Mutating an antibody Fv against a DUF551 protein

A tryptophan on one of the target's strands was the most distinctive residue of the site, offering a broad aromatic ring for a binder to lean on. The target was a DUF551 domain-containing protein from Enterobacterales, and the binder was an antibody Fv. All structures and binding effects described here came from prediction, not measurement.

Target sequence: MNWTSVKFKMPETTKMISWFIVNTAKGVGVTTYSPLDGFSTTVFIDNSEYHGVEVTHWIPIPPPPAE

Starting Fv: VH: EVQLVESGGGLVQPGGSLRLSCAASGFTFSSYKMNWVRQAPGKGLEWVGEIGTKLNDETTHYAESVKGRFTISRDDSKNSLYLQMNSLKTEDTAVYYCARPPTPLEILLGLAKYLNPWGQGTTVTVSS VL: DIVMTQTPLSLSVTPGQPASISCKSSQSLLLFQFFNYLNWVLQKPGQSPQRLIYEASNRFSGVPDRFSGSGSGTDFTLKISRVEAEDVGVYYCMQERSGPTFGQGTKLEIK

Modelled complex:
């Protein structure tokens, strides 16, 4: 599992909205990315949402484990 | 195996105090917001309150019915959640449960199927 | 506080027949146009509550596929395609968006 810095590259996707695991100053959470607007600054960490939060690194959501 | 085990319930007179504990195991306790929920005899489930992680400054929120009387705390080094109940009323008679909801990350990863932590409960009886 | 309203409050069903329970919230439970913070919980007679459905439609592990959840925003439904004797108990919807709150409960009985 490898973090990608936003300074290195942004996600490459054609989807209007995609979910990513993200690293922030508030901790590790999830948020959306779009090619038009970049990462949302609203990030969900545990059961709480945080606003005005800048993403520093990202990981794609892995597929669920096989049963 | 994820487990939550409540303890500390008992019989107490109105106006008295009692402290409940919840021992957590099988997950990284310090990473999760925790809740207390109760059920009075013959009644539905009622949320009592919550406490956040250290990242959230362990911020607490309480149901209006218990504000000012109950205090939630946690000790991450002991994997333990606490409910201090003061100025107890007969209406506080209930089975008390600790609980942890699945997080958005757990939902997105498809991992919630093993993450259903809901304790067995501890009984508090407030009567004269 | 988000108020959760369940209907019906009591339901009597012939074994093998479907059952449906409605839950409405006073505020939208939809976040990021994706997450519905609505859960269903079952309390069987004499037992602790157990979670059935998270995020409106996803079953917890061990929950039979005859249970299904649907809905978004403020209107949610739990359906049981074929009620069995083991399904008796009280069903609660619960929101977890802001200060978790519960519906009043729906008692399911076999007639």
């Amino acid at each position: 599992m490898n973090w990608t810095s936003v300074k290195f590259k942004m996600p490459e996707t054609t989807k209007m909205i995609s979910w990513f695991i993200v690293n922030t100053a508030k901790g590790v959470g999830v948020t959306t990315y779009s090619p038009l607007d970049g990462f949302s600054t609203t990030v969900f960490i545990d059961n709480s949402e945080y606003h005005g939060v800048e993403v520093t690194h990202w990981i794609p959501i892995p597929p669920p484990p096989a049963e | 195996e994820v487990q939550l085990v409540e303890s500390g319930g008992g019989l107490v007179q109105p106006g008295g105090s009692l402290r409940l504990s919840c021992a957590a195991s099988g997950f990284t306790f310090s990473s999760y917001k925790m809740n207390w929920v109760r059920q009075a005899p013959g009644k539905g489930l009622e949320w009592v309150g919550e406490i956040g992680t250290k990242l959230n400054d362990e911020t607490t929120h309480y149901a209006e019915s218990v504000k000012g009387r109950f205090t939630i705390s946690r000790d991450d080094s002991k994997n333990s959640l606490y409910l201090q109940m003061n100025s107890l009323k007969t209406e506080d008679t209930a089975v008390y449960y600790c609980a942890r909801p699945p997080t958005p990350l757990e939902i997105l990863l498809g991992l919630a199927k093993y993450l259903n932590p809901w304790g067995q409960g501890t009984t508090v009886t407030v009567s004269s | 506080d988000i108020v959760m309203t369940q209907t019906p409050l009591s339901l009597s069903v012939t074994p093998g027949q479907p059952a449906s329970i409605s839950c409405k919230s006073s505020q939208s439970l939809l976040l990021f146009q994706f997450f519905n913070y609505l859960n269903w919980v079952l309390q069987k007679p004499g037992q602790s509550p157990q979670r059935l459905i998270y995020e409106a439609s996803n079953r917890f592990s061990g929950v039979p596929d005859r249970f299904s959840g649907s809905g978004s925003g403020t209107d949610f439904t739990l359906k049981i395609s074929r009620v069995e004797a083991e399904d008796v108990g009280v069903y609660y919807c619960m929101q977890e968006r802001s200060g978790p709150t519960f519906g009043q409960g729906t008692k399911l009985e076999i007639k």

H: and L: mark the binder's heavy and light chains, and unprefixed residues belong to the target. Numbering is sequential along each chain, not an antibody scheme. Each candidate was made from, and compared with, the best design so far, called the template.

At the start, L:F32, L:F34 and L:F35 of CDR-L1 gathered around the tryptophan, W19. L:L31 and H:P104 rested on F44. In CDR-H3, H:L105 covered I21 and V30 while H:T103 met D46, and H:K33 of CDR-H1 lay against N47.

With H:T103→S + L:F32→L + L:F34→E, predicted engagement with the target intensified greatly, and this candidate became the template. The serine touched N47 as well as D46, which also gained a hydrogen bond from H:S31 and contact with H:Y32. The leucine kept W19 and F44 and traded T42 for T32, while the glutamate only grazed I17 and W19. Less bulk may have let the loops settle better, though no single mutation could be credited.

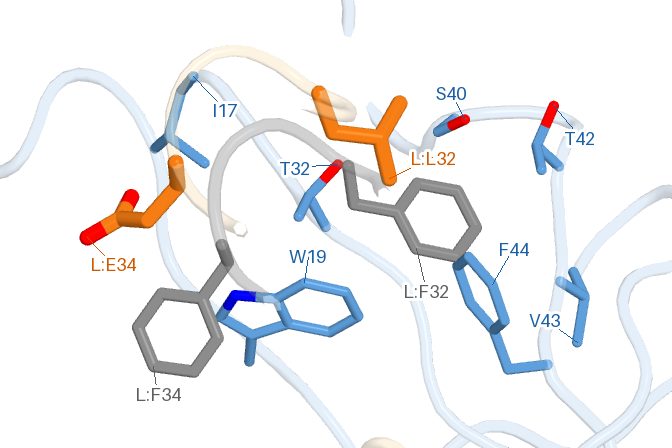
L:F32→L and L:F34→E near I17, W19, T32 and F44, with old side chains gray, new ones orange and target residues blue. Throughout, dashed lines are the polar contacts of just the one model drawn; a bond that most other predictions lack is treated as absent in the text.

In the predictions, the H:L55→V + H:P101→H + L:L32→Q + L:Y37→L form performed far worse than the template. The glutamine kept W19 and T32 but lost F44, as did L:L37, where tyrosine had brushed that ring. H:V55 still met Y50 and H:H101 kept the backbone hydrogen bond to N47, but bonds from H:K33 to N47 and H:T53 to Y50 disappeared. A polar amide probably suited the aromatic patch less well than leucine.

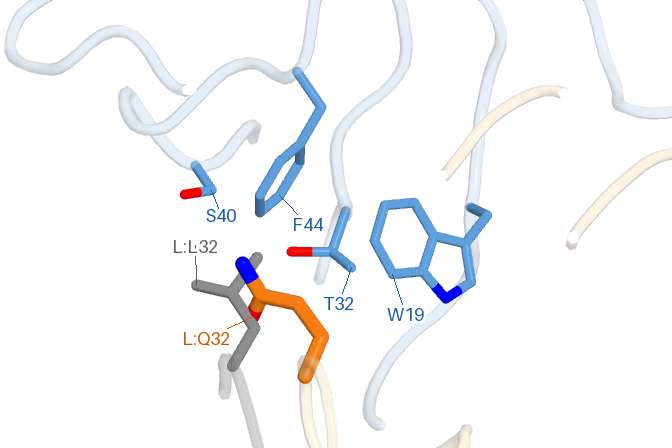
L:L32→Q beside W19, T32 and F44.

Under H:P101→S + H:S103→Y + L:L32→S, the modelled interaction was strongly disfavoured. The Fv could not be placed reliably, so there were no new contacts to read. Tyrosine may have crowded D46 and N47, and serine had little of leucine's nonpolar surface to offer W19 and F44.

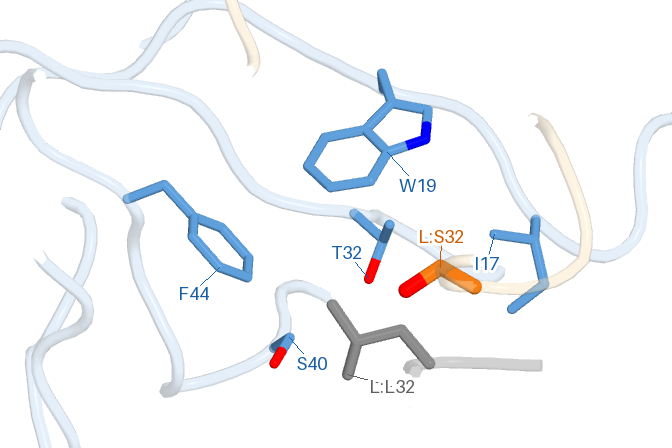
L:L32→S with I17, W19, T32 and F44.

Mutated by H:Y32→V + H:P104→L + L:L31→K, the binder was expected to bind less strongly. H:V32 kept D46 and N47, H:L104 added W19 and V30 to its F44 contact, and the lysine left F44 for a salt bridge with E49. Meanwhile H:S31 stopped packing against D46, and L:L32 lost T32. An exposed salt bridge competes with water, so it may have been poor compensation for the lost packing.

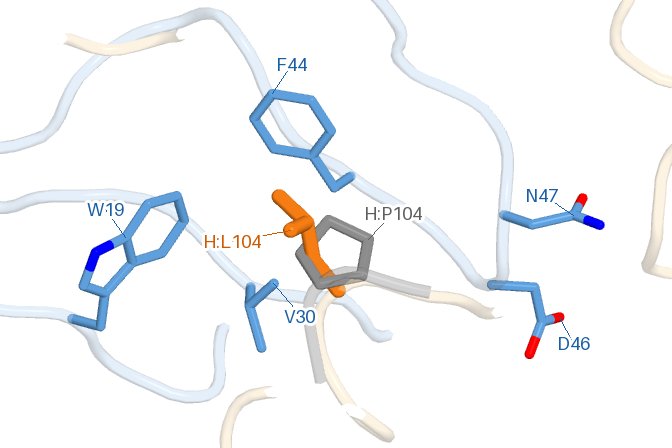
H:P104→L among W19, V30 and F44.

Engagement likely faded with H:L55→Y + H:P102→N + L:L31→V. Each new residue kept its predecessor's partner: tyrosine lay on Y50, asparagine skimmed N47 and valine met F44. Neighbours even gained contact with T42 and F44, so the contacts did not explain the decline.

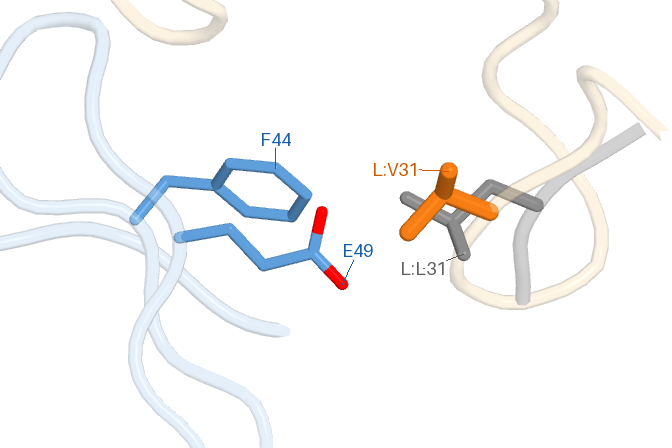
L:L31→V next to F44 and E49.

The L:L31→I + L:F35→L form was computed to perform far better, and it replaced the template. Isoleucine reached W19 as well as F44, where leucine had touched only F44, and L:L35 held W19 with a smaller side chain. CDR-H3 adjusted too: H:P104 gained W19 and V30, while H:L105 exchanged I21 for I61. The pair seemed to improve the fit around the tryptophan through shape, without any added bulk.

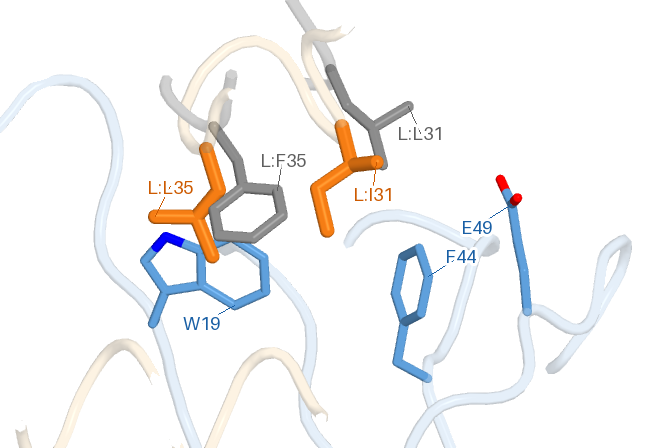
L:L31→I and L:F35→L around W19, F44 and E49.

Under L:L32→F + L:E34→F + L:L35→F, interaction was predicted to be disfavoured. With the starting phenylalanines restored, L:F32 lost T32, L:F34 merely brushed W19 where glutamate had by now settled against I17 and W19, and L:F35 stayed on W19. H:P104 gave up W19 and V30. Because H:S103 remained, this candidate suggested that the CDR-L1 replacements mattered as a group in their own right.

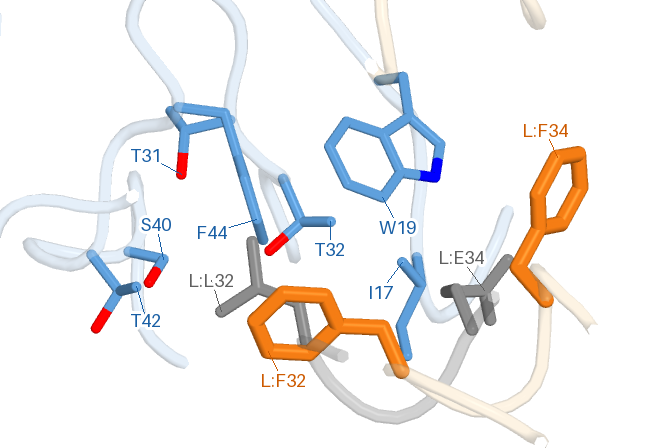
L:L32→F and L:E34→F facing I17, W19, T32 and F44.

Given H:L109→I + H:K113→R + L:Y37→R + L:F60→A, the binder was predicted to bind more strongly, and all four mutations passed into the template. H:I109 hovered at the edge of I61, P62 and P64, as leucine had, and also grazed P65. The other three positions had no lasting target contact before or after, and H:P104 lost V30. The contacts left this gain unexplained.

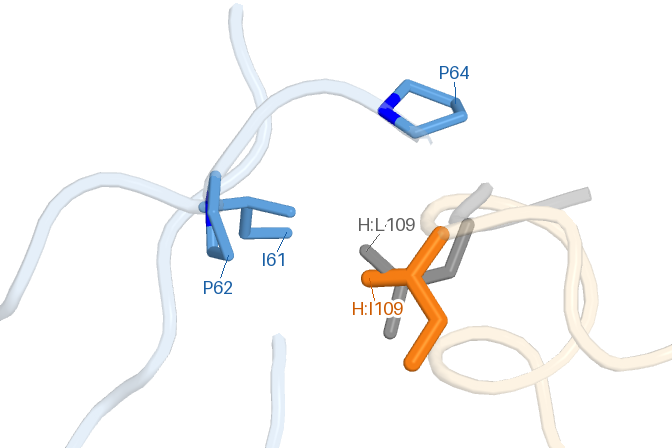
H:L109→I alongside I61, P62 and P64.

With H:S103→F + H:L105→N + H:I109→L + L:L35→D, engagement likely faded sharply, and no dependable binding pose emerged. In the template, H:L105 covered I21, V30 and I61, and L:L35 lay on W19. Polar or charged replacements there would presumably have paid to shed water, while phenylalanine may have been too large beside D46 and N47.

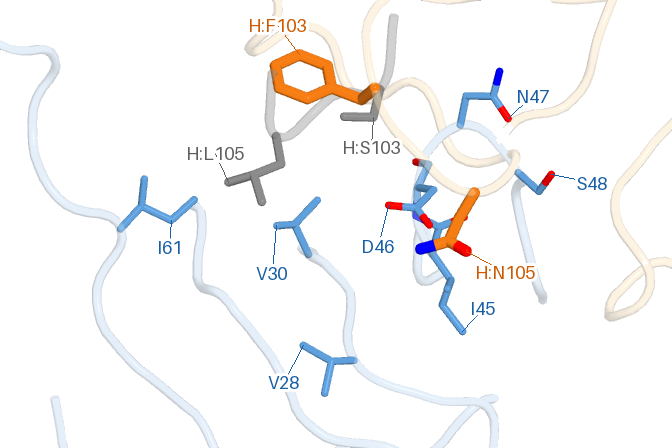
H:L105→N and H:S103→F, laid onto the template's pose, near V30, D46, N47 and I61.

The H:S103→T + H:P104→I + L:I31→L + L:E34→Y form performed far worse than the template in the model. Threonine and tyrosine kept the old partners, and H:I104 added V30. However, L:L31 lost W19, and both H:S31 and H:Y32 came away from D46, breaking the serine's hydrogen bond. New contacts with I45, P62 and P65 apparently could not make up for those losses.

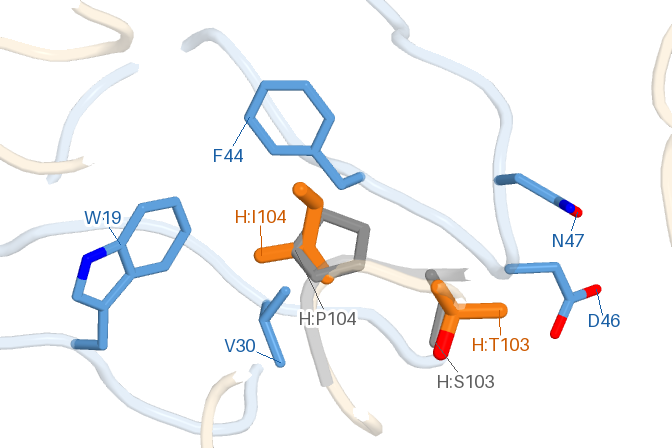
H:P104→I and H:S103→T with W19, V30, F44, D46 and N47.

Under H:K33→L + H:L55→I + H:S103→M + L:E34→M, the computed interaction was heavily disfavoured. The Fv shifted on the target. H:L33 touched D46 and N47 but lacked the backbone hydrogen bond, H:I55 moved from K26 and Y50 to V28, H:M103 lost N47, and L:M34 lost I17. The H:S31 bond to D46 went too, suggesting that nonpolar side chains matched this polar loop badly.

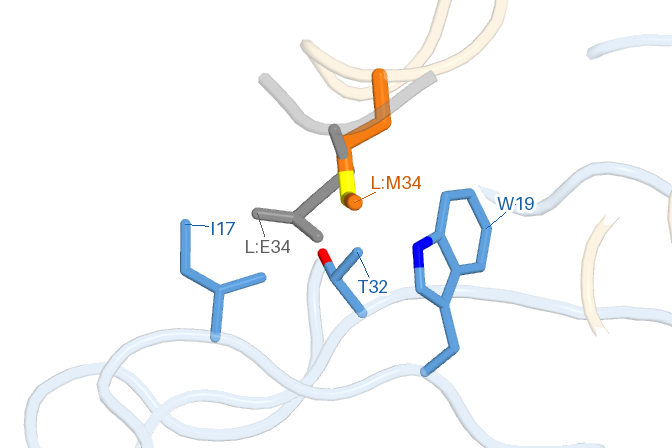
L:E34→M beside I17, W19 and T32.

Carrying H:S31→H + H:K33→T + H:S103→H + L:L32→Y, the binder was expected to bind much less strongly. Its position was too uncertain for contacts to be assigned. The heavy-chain mutations all replaced residues that had held D46 or N47, and histidine rings may not have fitted where serines had. The tyrosine also enlarged a side chain already nestled against W19, T31, T32, T42 and F44.

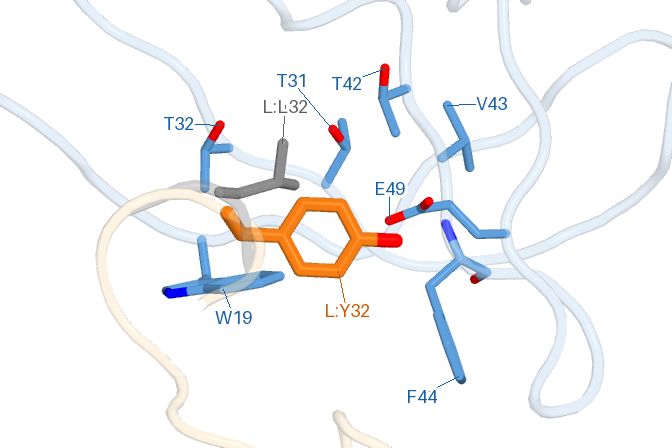
L:L32→Y amid W19, T31, T32, T42 and F44.

The predicted engagement of the H:K33→Q + H:L105→D candidate fell steeply. Glutamine lost both the packing and the backbone hydrogen bond at N47. Aspartate kept V30 but gave up I21 and I61, and its negative charge lay close to that of D46. Lost hydrophobic cover and charge repulsion were plausible costs, although they could not be separated from the loss at N47.

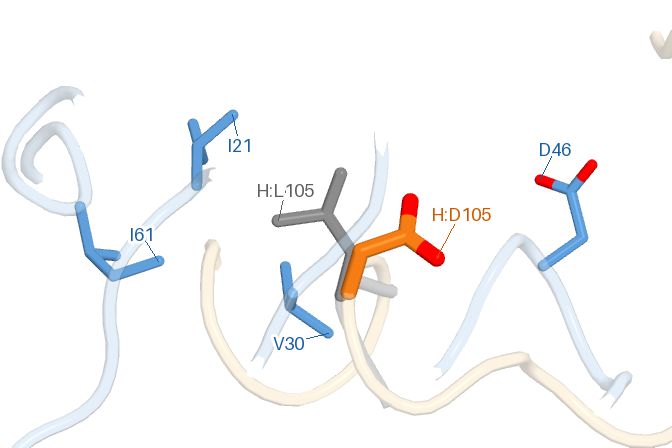
H:L105→D near I21, V30, D46 and I61.

The H:S31→L + H:K33→L + L:L32→Y + L:E34→G form was modelled as performing far worse than the template. H:L31 touched D46 without a hydrogen bond, and both H:L33 and H:S103 let go of N47. Glycine, having no side chain, lost I17 and scarcely reached W19. Tyrosine lost T31 but formed a hydrogen bond to T42, seemingly too little to offset the rest.

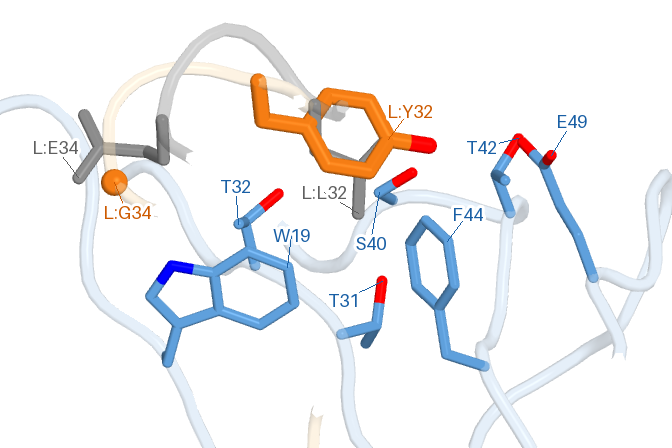
L:L32→Y and L:E34→G with W19, T32, T42 and F44.

Under H:R100→K + L:I31→M + L:L35→I + L:R97→Y, interaction was predicted to be greatly disfavoured. Tyrosine removed the salt bridge from L:R97, in CDR-L3, to E49, and methionine kept F44 but not W19. L:I35 stayed on W19, while H:K100 lost a faint contact with N47. The missing charge pair and thinner cover on the tryptophan were the likeliest causes.

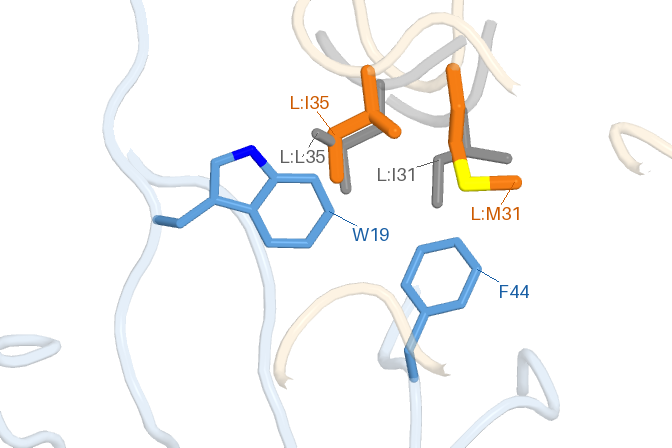
L:I31→M and L:L35→I against W19 and F44.

After H:L55→M + H:L105→W + L:E34→G, the binder was computed to bind far less strongly. Methionine preserved the contacts with K26 and Y50. H:W105 kept I21 and V30 but, despite its size, lost I61, and glycine again left I17 and most of the W19 contact. Either a poorly fitting ring or the missing glutamate side chain could have contributed.

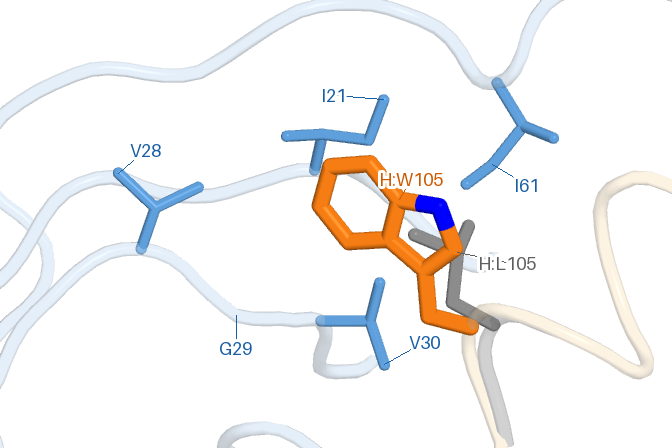
H:L105→W among I21, V28, V30 and I61.

The best design overall was the template left by the eighth candidate, predicted to bind far better than the starting Fv. It carried H:T103→S + H:L109→I + H:K113→R + L:L31→I + L:F32→L + L:F34→E + L:F35→L + L:Y37→R + L:F60→A.

Final Fv: VH: EVQLVESGGGLVQPGGSLRLSCAASGFTFSSYKMNWVRQAPGKGLEWVGEIGTKLNDETTHYAESVKGRFTISRDDSKNSLYLQMNSLKTEDTAVYYCARPPSPLEILIGLARYLNPWGQGTTVTVSS VL: DIVMTQTPLSLSVTPGQPASISCKSSQSLLILQELNRLNWVLQKPGQSPQRLIYEASNRASGVPDRFSGSGSGTDFTLKISRVEAEDVGVYYCMQERSGPTFGQGTKLEIK

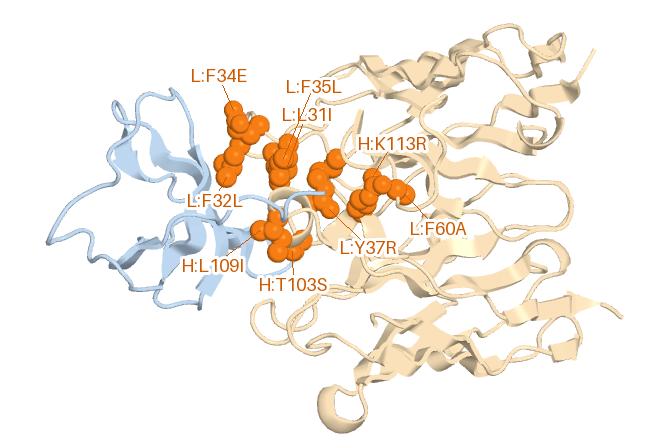
The whole final complex, with the target pale blue, the binder pale orange and side chains that differ from the start as orange spheres.

Around W19 and F44, the predictions favoured medium-sized aliphatic side chains over a cluster of aromatic ones. L:I31, L:L32 and H:P104 each spanned both rings, L:L35 and H:L108 added cover on W19, and L:E34 lay against I17 and W19. On the hydrophobic patch of I21, V30 and I61 they favoured H:L105, since candidates with asparagine, aspartate or tryptophan there all fared far worse.

At the polar D46 and N47 loop, they favoured small serines at H:S31 and H:S103, packing from H:Y32, and backbone hydrogen bonds involving H:K33 and H:P101. The hydrogen bond from H:T53 to Y50, H:L55 against K26 and Y50, and the positive L:R97 opposite E49 completed the interface.

The changes to avoid were bulk at H:S103, polar or aromatic replacements for L:L32 and H:L105, and new packing bought at the cost of the hydrogen bonds to D46 and N47. Because every candidate combined mutations, these predicted preferences were inferences from recurring patterns, not isolated effects.